Q: What is the target, and what is the starting design?

A: The target is a resolvase/invertase-type recombinase catalytic domain-containing protein from Gammaproteobacteria, possibly just one domain of it. The binder is a 76-residue minibinder. All structures and changes in binding here are predicted, not measured.

Target: MALIGYARVSTQEQDLEAQVAALERHGCEKMFSGKQSGNSLDNVKKLDDLLDYIREGDVVCVTKLDRLGRSLKGIMTAIDGIHSKGAALTTLDGVINSADDSPFGNA

Starting design: MSEPARLAMRIARKQFGDEYANLELLRMRPAEDSGIRIYEMRFRDKNGNLVTIMLFIDKNGKPYVVARGHSYRYIQ

Modelled complex:
């Protein structure tokens, strides 16, 4: 199991650095980011790179859910891609934690 | 069973097939983000396997499901 960080650029470079720092503090050992430092062509398809890298048992970490996409449909597509690899998703703000194997159910 | 779990299972069955019928709810974890309600749910199927279903309810109350790497279909 590996913790894989994913950081998606906003319009603010300092926001990307903050995302990466938080993910590193969380313990992510590999990082994928889409920061464009003035040349957007160098940062194409970072989400696709993440999906090609991850494998069964990995946990993808993002700071917030909206880092996976601009719309609910985009976010759901990303989650489906992550889960189709047998990997899980955790958001640092606690909204999603699909890696939790807790036996507790709604009983 | 809770109403979100019944809804999620009904949608998953309709969109992905009968493998999502008659699941036993083990866990449900509610959350909310920007007006979207999110339910992460873990079920046991008839073979004893664990099945995860995520239910998203958007700001207009429309439900959507993601189920264990299956291609989800938006409910339009």
């Amino acid at each position: 199991m590996a913790l894989i960080g994913y950081a998606r650029v906003s319009t603010q470079e300092q926001d990307l650095e903050a995302q990466v720092a938080a993910l590193e503090r969380h313990g992510c050992e590999k990082m994928f980011s889409g920061k464009q430092s003035g040349n957007s062509l160098d940062n194409v398809k970072k989400l696709d790179d993440l999906l090609d890298y991850i494998r069964e048992g990995d946990v993808v970490c993002v700071t917030k859910l909206d880092r996976l996409g601009r719309s609910l449909k985009g976010i759901m597509t990303a989650i489906d891609g992550i889960h189709s690899k047998g990997a899980a998703l955790t958001t640092l703000d606690g909204v999603i934690n699909s890696a939790d194997d807790s036996p507790f159910g709604n009983a | 069973m809770s109403e979100p779990a019944r809804l999620a299972m009904r949608i998953a069955r309709k969109q992905f097939g009968d493998e999502y019928a008659n699941l036993e709810l083990l866990r449900m974890r509610p959350a909310e983000d920007s007006g979207i309600r999110i339910y992460e749910m873990r079920f046991r199927d008839k073979n004893g396997n664990l099945v995860t279903i995520m239910l998203f309810i958007d700001k207009n109350g429309k439900p959507y499901v993601v189920a264990r790497g299956h291609s989800y279909r938006y409910i339009q």

Q: How does the binder sit?

A: It presents a four-stranded sheet. Met54, Phe56, Tyr64 and Val66 cover a hydrophobic patch formed by target Leu72, Met76, Ile79 and Ile96. Arg29, Glu40 and Arg42 hydrogen-bond to the backbone of a target loop, from Gly94 to Asp100, and Arg27 forms a salt bridge with target Asp100. This is the first working design, to which substitutions are made.

Q: What do Glu32 to Trp and Val65 to Lys do?

A: The variant is predicted to be severely damaging. Glu32 on strand 1 only grazes target Val95, and Val65 on strand 4 grazes target Met76. No reliable pose emerges afterwards, and such light contacts do not explain why.

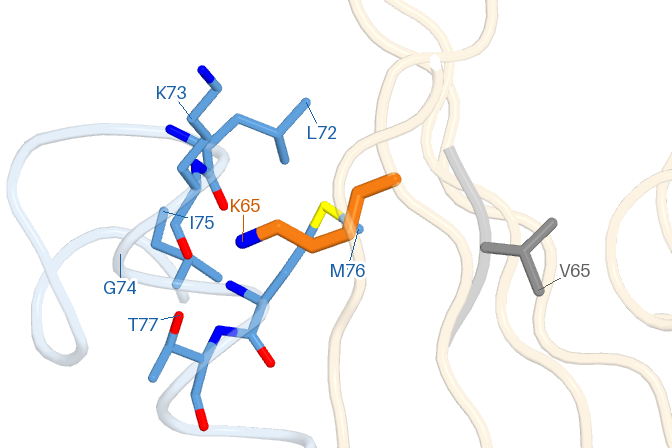
Val65 to Lys, overlaid on the earlier pose near target Leu72 and Met76, with the old side chain gray, the new orange and target residues blue. In every panel, a dashed line is a polar contact in that particular model; a bond that most other predictions lack is treated as absent in the text.

Q: And Arg27 to Gln, Arg29 to Asn and His70 to Glu?

A: Heavy damage is predicted, with no dependable placement. Shorter, neutral residues cannot keep Arg27's salt bridge to target Asp100 and may not reach the backbone Arg29 binds. His70, in helix 2, has no stable contact.

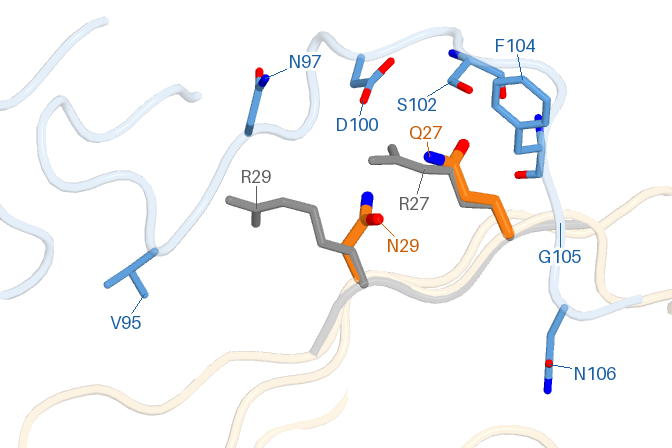
Arg27 to Gln and Arg29 to Asn, overlaid on the earlier pose near target Val95 and Asp100.

Q: Leu25 to Ala with Tyr74 to Arg?

A: This pair is predicted to be very damaging. Leu25 on strand 1 has no lasting target contact, and Tyr74 in helix 2 just brushes target Met76 and Thr77. The pose becomes uncertain, for reasons these contacts do not reveal.

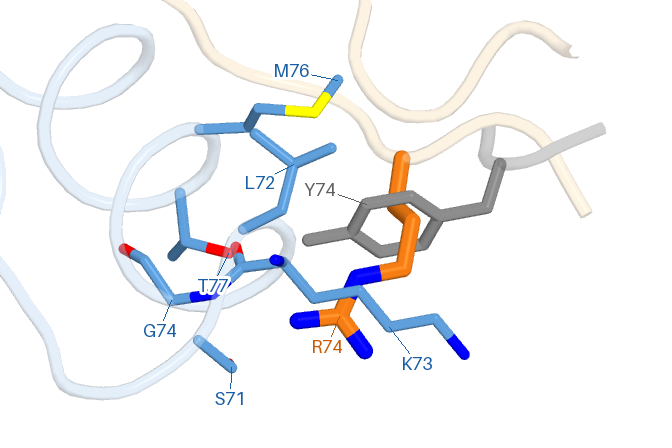
Tyr74 to Arg, overlaid on the earlier pose near target Met76 and Thr77.

Q: What about Met28 to Val, Phe56 to Trp and Val65 to Leu?

A: The prediction is strongly damaging, without a trustworthy pose. Phe56 on strand 3 nestles against target Leu72, Met76 and Ile79, where tryptophan may be too large. Met28 and Val65 contribute little direct contact but could share the blame.

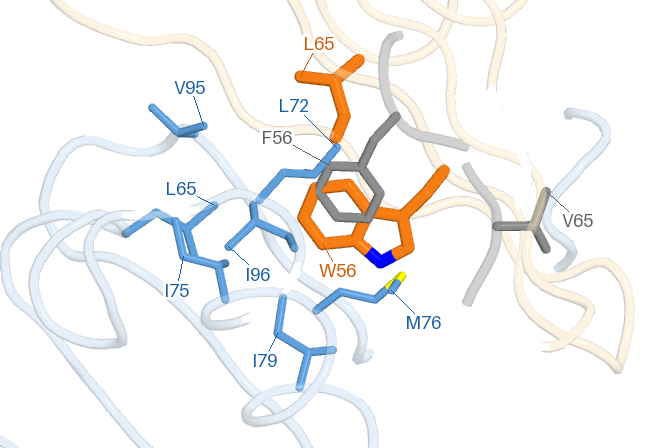
Phe56 to Trp and Val65 to Leu, with target Leu72, Met76 and Ile79.

Q: Leu26 to Met and Phe56 to His?

A: Together they are predicted to be highly damaging, and the binder's position is unresolved. Leu26 only skims target Pro103 and Phe104. Histidine is smaller and more polar than phenylalanine, plausibly a poor match for the hydrophobic patch.

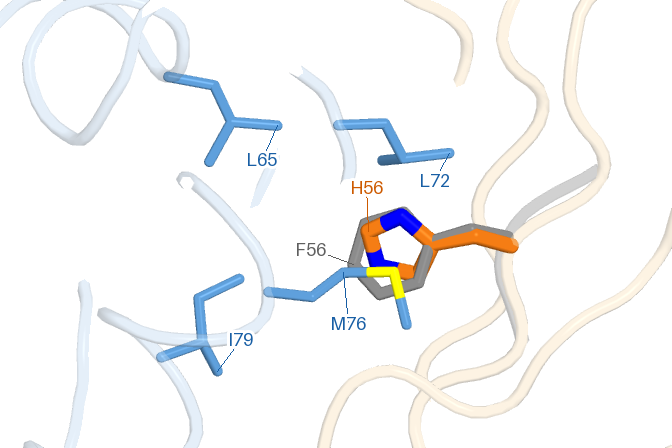
Phe56 to His, overlaid on the earlier pose near target Leu72, Met76 and Ile79.

Q: How do Arg29 to Met, Ile38 to Val and Asp58 to Pro fare?

A: They are predicted to be severely damaging, leaving no clear pose. Methionine cannot replace Arg29's hydrogen bonds to the backbone of target Gly94 and Val95. Ile38 and Asp58 make only glancing contacts, though proline could distort strand 3.

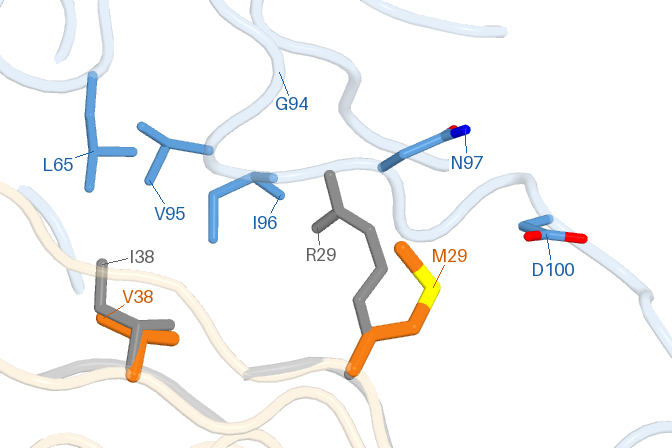
Arg29 to Met and Ile38 to Val, overlaid on the earlier pose near target Gly94, Val95 and Ile96.

Q: Glu40 to Leu, Phe56 to Tyr and Gln76 to Ile?

A: A very damaging effect is predicted, with uncertain placement. On strand 2, leucine cannot make Glu40's hydrogen bonds to the backbone of target Asn97 and Ser98, while tyrosine may push a hydroxyl into the hydrophobic patch. Gln76, the binder's terminal residue, has no regular contact.

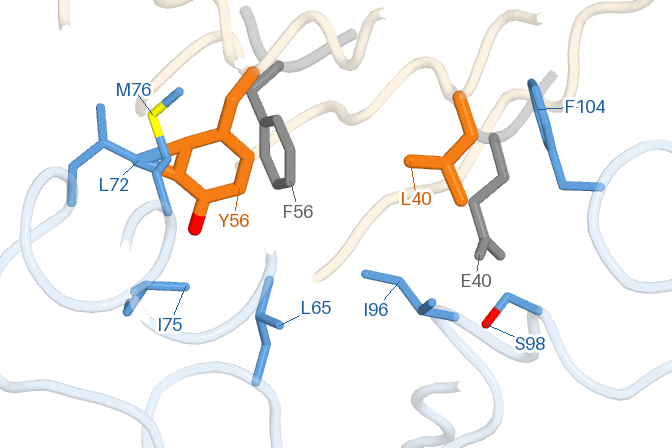
Phe56 to Tyr and Glu40 to Leu, with target Leu72, Met76, Ile96 and Ser98.

Q: What follows from Glu40 to Trp, Arg42 to Asn and Tyr72 to Thr?

A: The variant is predicted to be damaging. Glu40 and Arg42 both hydrogen-bond to the target loop's backbone, which a bulky ring and a short amide may fail to do. Tyr72 only grazes target Asp80. No reliable pose is available to check this.

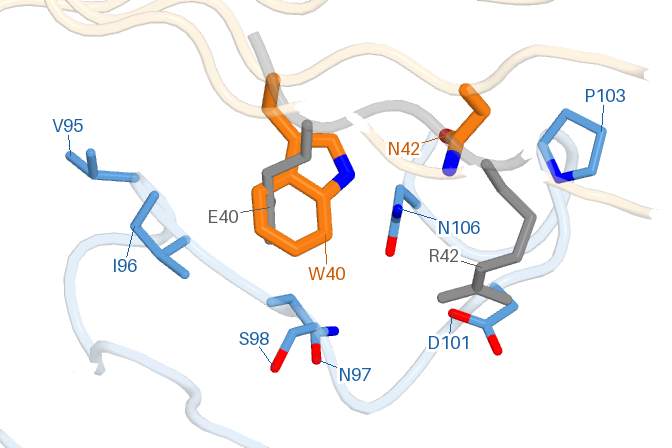
Glu40 to Trp and Arg42 to Asn, with target Asn97, Ser98 and Asp101.

Q: Glu40 to Gly, Tyr64 to Met and Ser71 to Asp?

A: This set is predicted to be damaging, and its pose is unclear. Glycine removes the side chain that binds the target loop, and methionine replaces the ring lying on target Leu72 and Met76. Asp71 might also repel target Asp80, which Ser71 brushes.

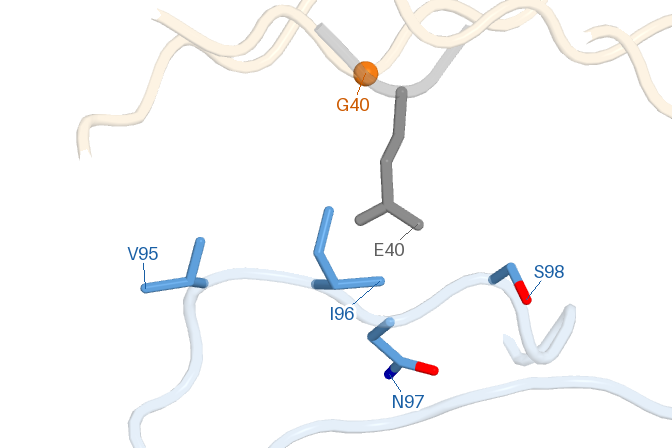
Glu40 to Gly, with target Ile96, Asn97 and Ser98.

Q: And Asp58 to Ile with Tyr64 to Val?

A: They are predicted to be strongly damaging, with no settled placement. Asp58 hardly meets target Leu72, whereas Tyr64 rests on it and on target Met76. Valine may be too short to cover that surface.

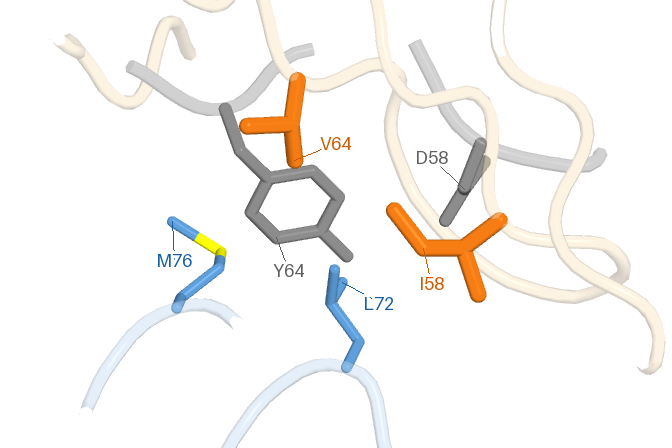
Tyr64 to Val and Asp58 to Ile, with target Leu72 and Met76.

Q: Val66 to Thr, Gly69 to Arg and His70 to Phe?

A: These are predicted to be tolerated, with essentially no change. Val66 lies against target Met76 and Asp80; similarly shaped threonine keeps Met76, adds Ile79 and hydrogen-bonds to Asp80. Arg69 finds no stable partner, and Phe70 skims target Ser98. The pose shifts, bringing Arg68 to target Ala87 and Ala88 but taking Met54 off target Ile79. The starting sequence remains the working design.

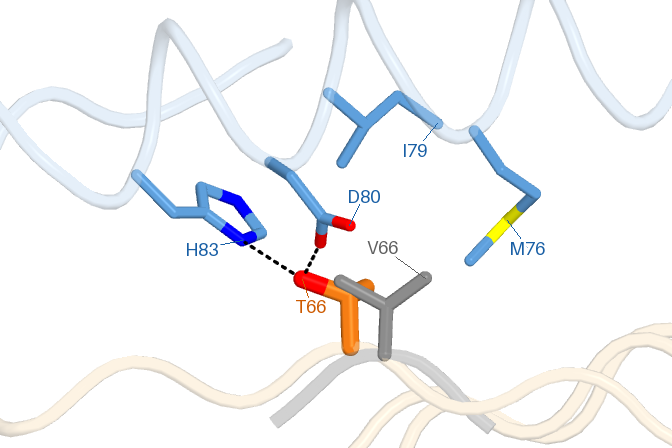
Val66 to Thr, with target Met76, Ile79 and Asp80.

Q: What about Glu40 to Asn and Tyr72 to His?

A: The pair is predicted to be advantageous and is carried forward. Asn40 hydrogen-bonds to the backbone of target Val95 and Asn97, where Glu40 bound Asn97 and Ser98. An amide both donates and accepts hydrogen bonds, which may suit exposed backbone. His72 trades a faint contact with target Asp80 for packing against target His83.

The binder also shifts: Thr52 and Met54 meet target Ser98, and Arg42 binds the backbone of target Ala99, while Met54 and Phe56 leave target Ile79. Neither substitution can be credited alone.

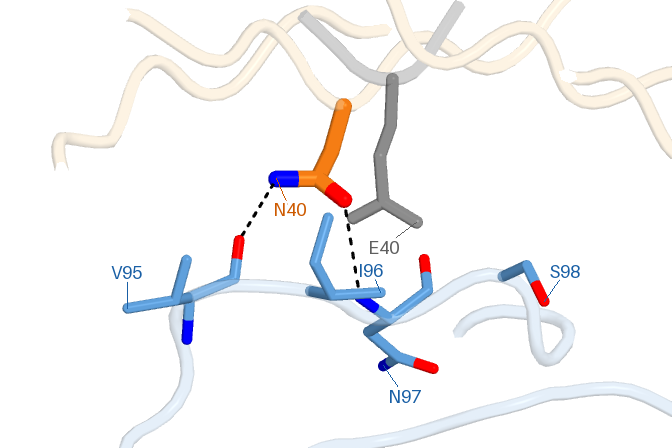
Glu40 to Asn, with target Val95, Ile96, Asn97 and Ser98.

Q: Glu32 to Lys, Asp33 to Glu and Val66 to Gln?

A: Against the new working design, this is predicted to be damaging. Lys32 still only grazes target Val95. Asp33 already lies near the like-charged target Asp93; Glu33 binds the backbone of target Asp66 but sits near both negative charges. Gln66 keeps valine's packing on target Met76 and Ile79 and adds a hydrogen bond, yet Ala67 loses its backbone bond to target His83. That loss and the repulsion may outweigh the gains.

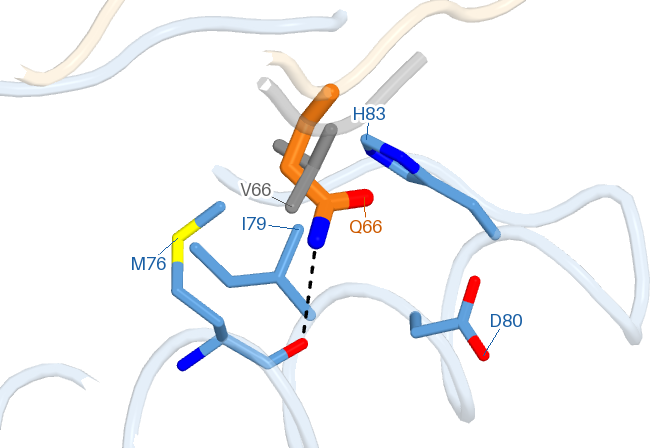
Val66 to Gln, with target Met76, Ile79 and His83.

Q: Ala31 to Trp, Arg42 to Lys and Ala67 to Leu?

A: Severe damage is predicted, and no convincing pose remains. Ala31 sits against target Val95 and Ala67 beside target His83, so larger residues may crowd them. Arg42 binds the backbone of target Ala99 and forms a salt bridge with target Asp101; lysine keeps the charge but lacks arginine's broad hydrogen-bonding tip.

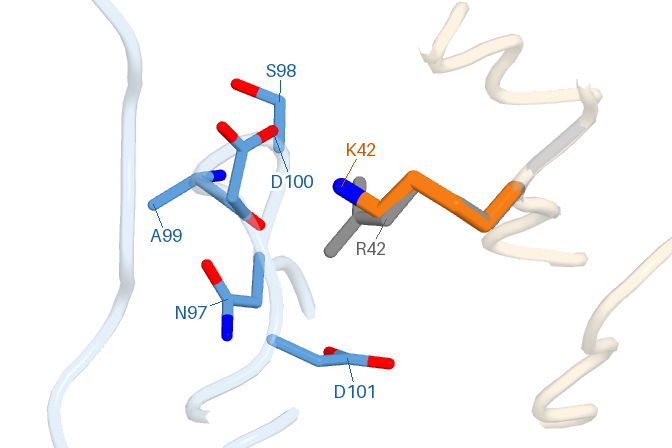
Arg42 to Lys, overlaid on the earlier pose near target Ala99, Asp100 and Asp101.

Q: How about Phe16 to Tyr, Tyr64 to His and Ile75 to His?

A: This variant is predicted to be advantageous and becomes the working design. Phe16 in helix 1 has no lasting contact, but Tyr16 packs against target Asp80 and hydrogen-bonds to it, a plausible source of the gain. His64 keeps a flat ring on target Leu72 and Met76. Neither residue at loop position 75 engages the target.

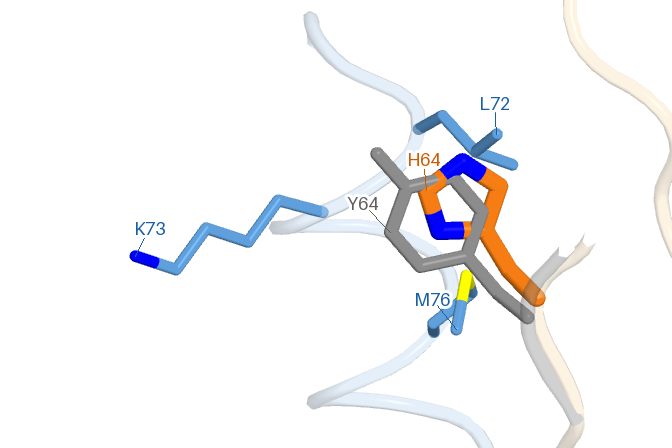
Tyr64 to His, with target Leu72, Lys73 and Met76.

Q: Ile36 to Val, Leu50 to Ile and Phe56 to Gly?

A: The result is predicted to be highly damaging. Val36 still meets target Leu72, and Ile50 settles on target Pro103, where Leu50 only brushed target Asp100. But Gly56 hardly reaches the patch that phenylalanine fills at target Leu72, Met76 and Ile96, probably leaving a hollow. The pose shifts, and despite some new packing, Asn40 loses its bond to target Asn97 and Arg42 its salt bridge.

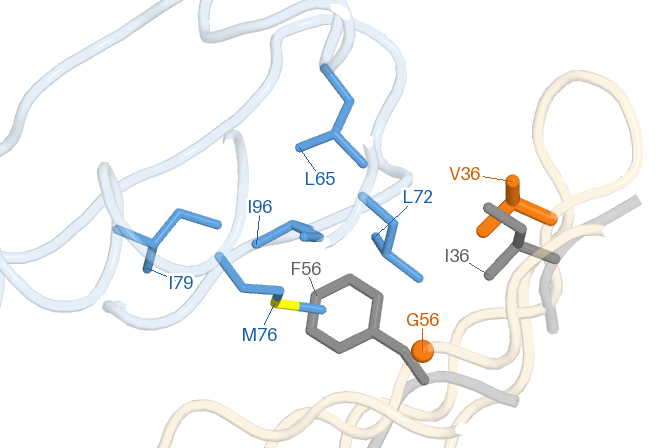
Phe56 to Gly and Ile36 to Val, with target Leu72, Met76 and Ile96.

Q: Asn40 to Val, Phe56 to Trp and Arg73 to Thr?

A: These are predicted to be very damaging, with no dependable pose. Valine cannot make Asn40's side-chain hydrogen bonds, tryptophan may overfill the patch, and threonine is probably too short to reach target Ser84 as Arg73 does from helix 2.

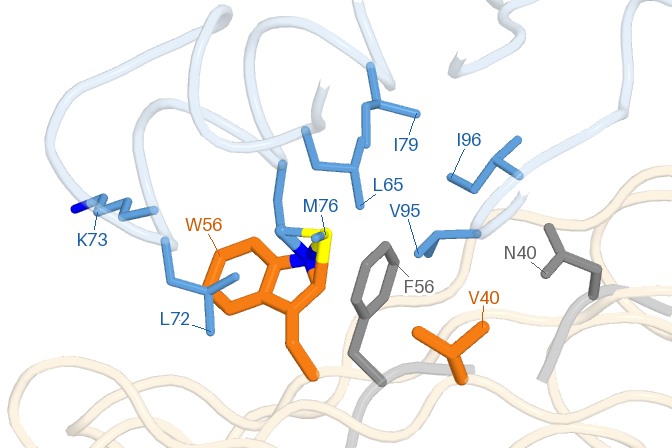
Phe56 to Trp and Asn40 to Val, with target Leu72, Met76, Val95 and Ile96.

Q: What do Gln15 to Lys, Leu25 to Phe and Thr52 to Val do?

A: They are predicted to be advantageous and join the working design. Gln15 has no stable partner, whereas Lys15 forms a salt bridge with target Asp80, and Arg73 gains one with target Glu56. These charge pairs may explain the improvement. Val52 rests on target Ser98 as threonine does, and position 25 stays off the interface.

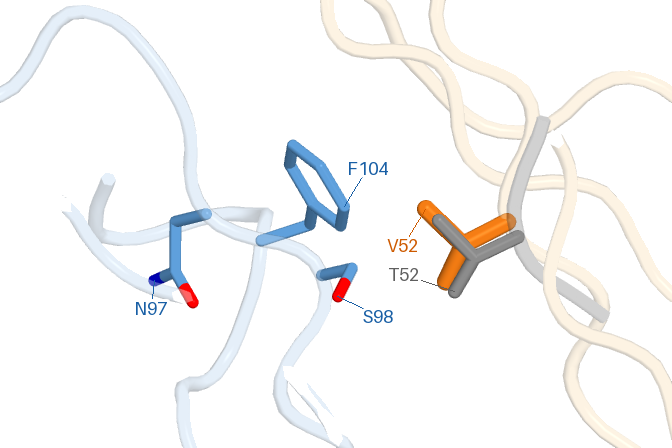
Thr52 to Val, with target Asn97, Ser98 and Phe104.

Q: Asp33 to His and Arg68 to His?

A: The combination is predicted to be damaging, so the working design stands. His33 removes the like-charge pairing with target Asp93 and packs against target Leu65 and Asp66. On strand 4, His68 keeps arginine's contacts with target His83 and Ala87, but loses the backbone bond to target Ser98 and the salt bridge to target Asp100. Arg73's salt bridge also goes. These losses seem to outweigh any relief at position 33.

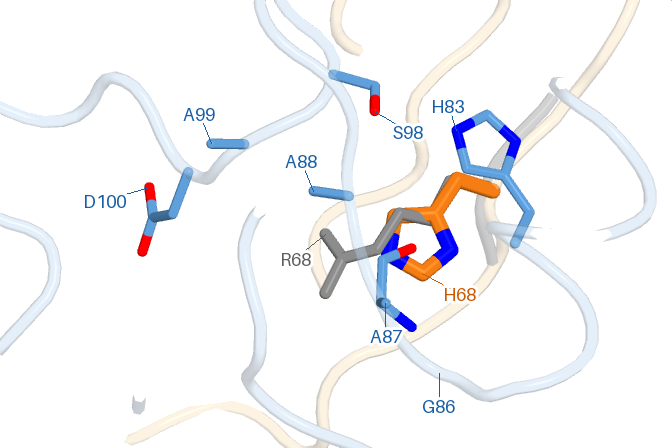
Arg68 to His, with target His83, Ala87, Ser98 and Asp100.

Q: Which design is best overall?

A: The one carrying Lys15, Tyr16, Phe25, Asn40, Val52, His64, His72 and His75. Its interface is confidently modelled, and its predicted binding is far better than the starting design's.

Final design: MSEPARLAMRIARKKYGDEYANLEFLRMRPAEDSGIRIYNMRFRDKNGNLVVIMLFIDKNGKPHVVARGHSHRYHQ

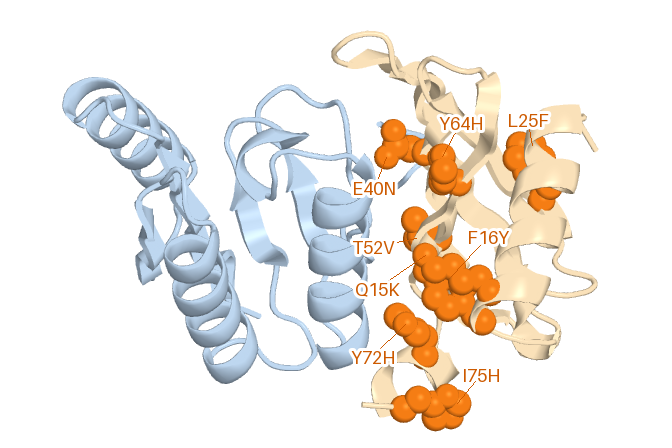
The whole final complex, with the target pale blue, the binder pale orange and side chains that differ from the start as orange spheres.

Q: What does this target want from a binder?

A: Substitutions come in groups, so each position's role is inferred. The predictions favor covering target Leu72, Met76, Ile79 and Ile96 with Phe56, Met54, a compact residue at 66 and a flat ring at 64. The target loop appears to want hydrogen-bonding partners for its backbone: asparagine at 40 and arginines at 27, 29, 42 and 68, the last also pairing with target Asp100. Around the edge, the predictions favor Lys15 and Tyr16 at target Asp80, His72 against target His83, and Arg73 near target Glu56.

They disfavor variants that replace Phe56, put a hydrophobic residue or glycine at 40, remove the ring at 64, shorten those arginines, or add bulk at 31 and 67.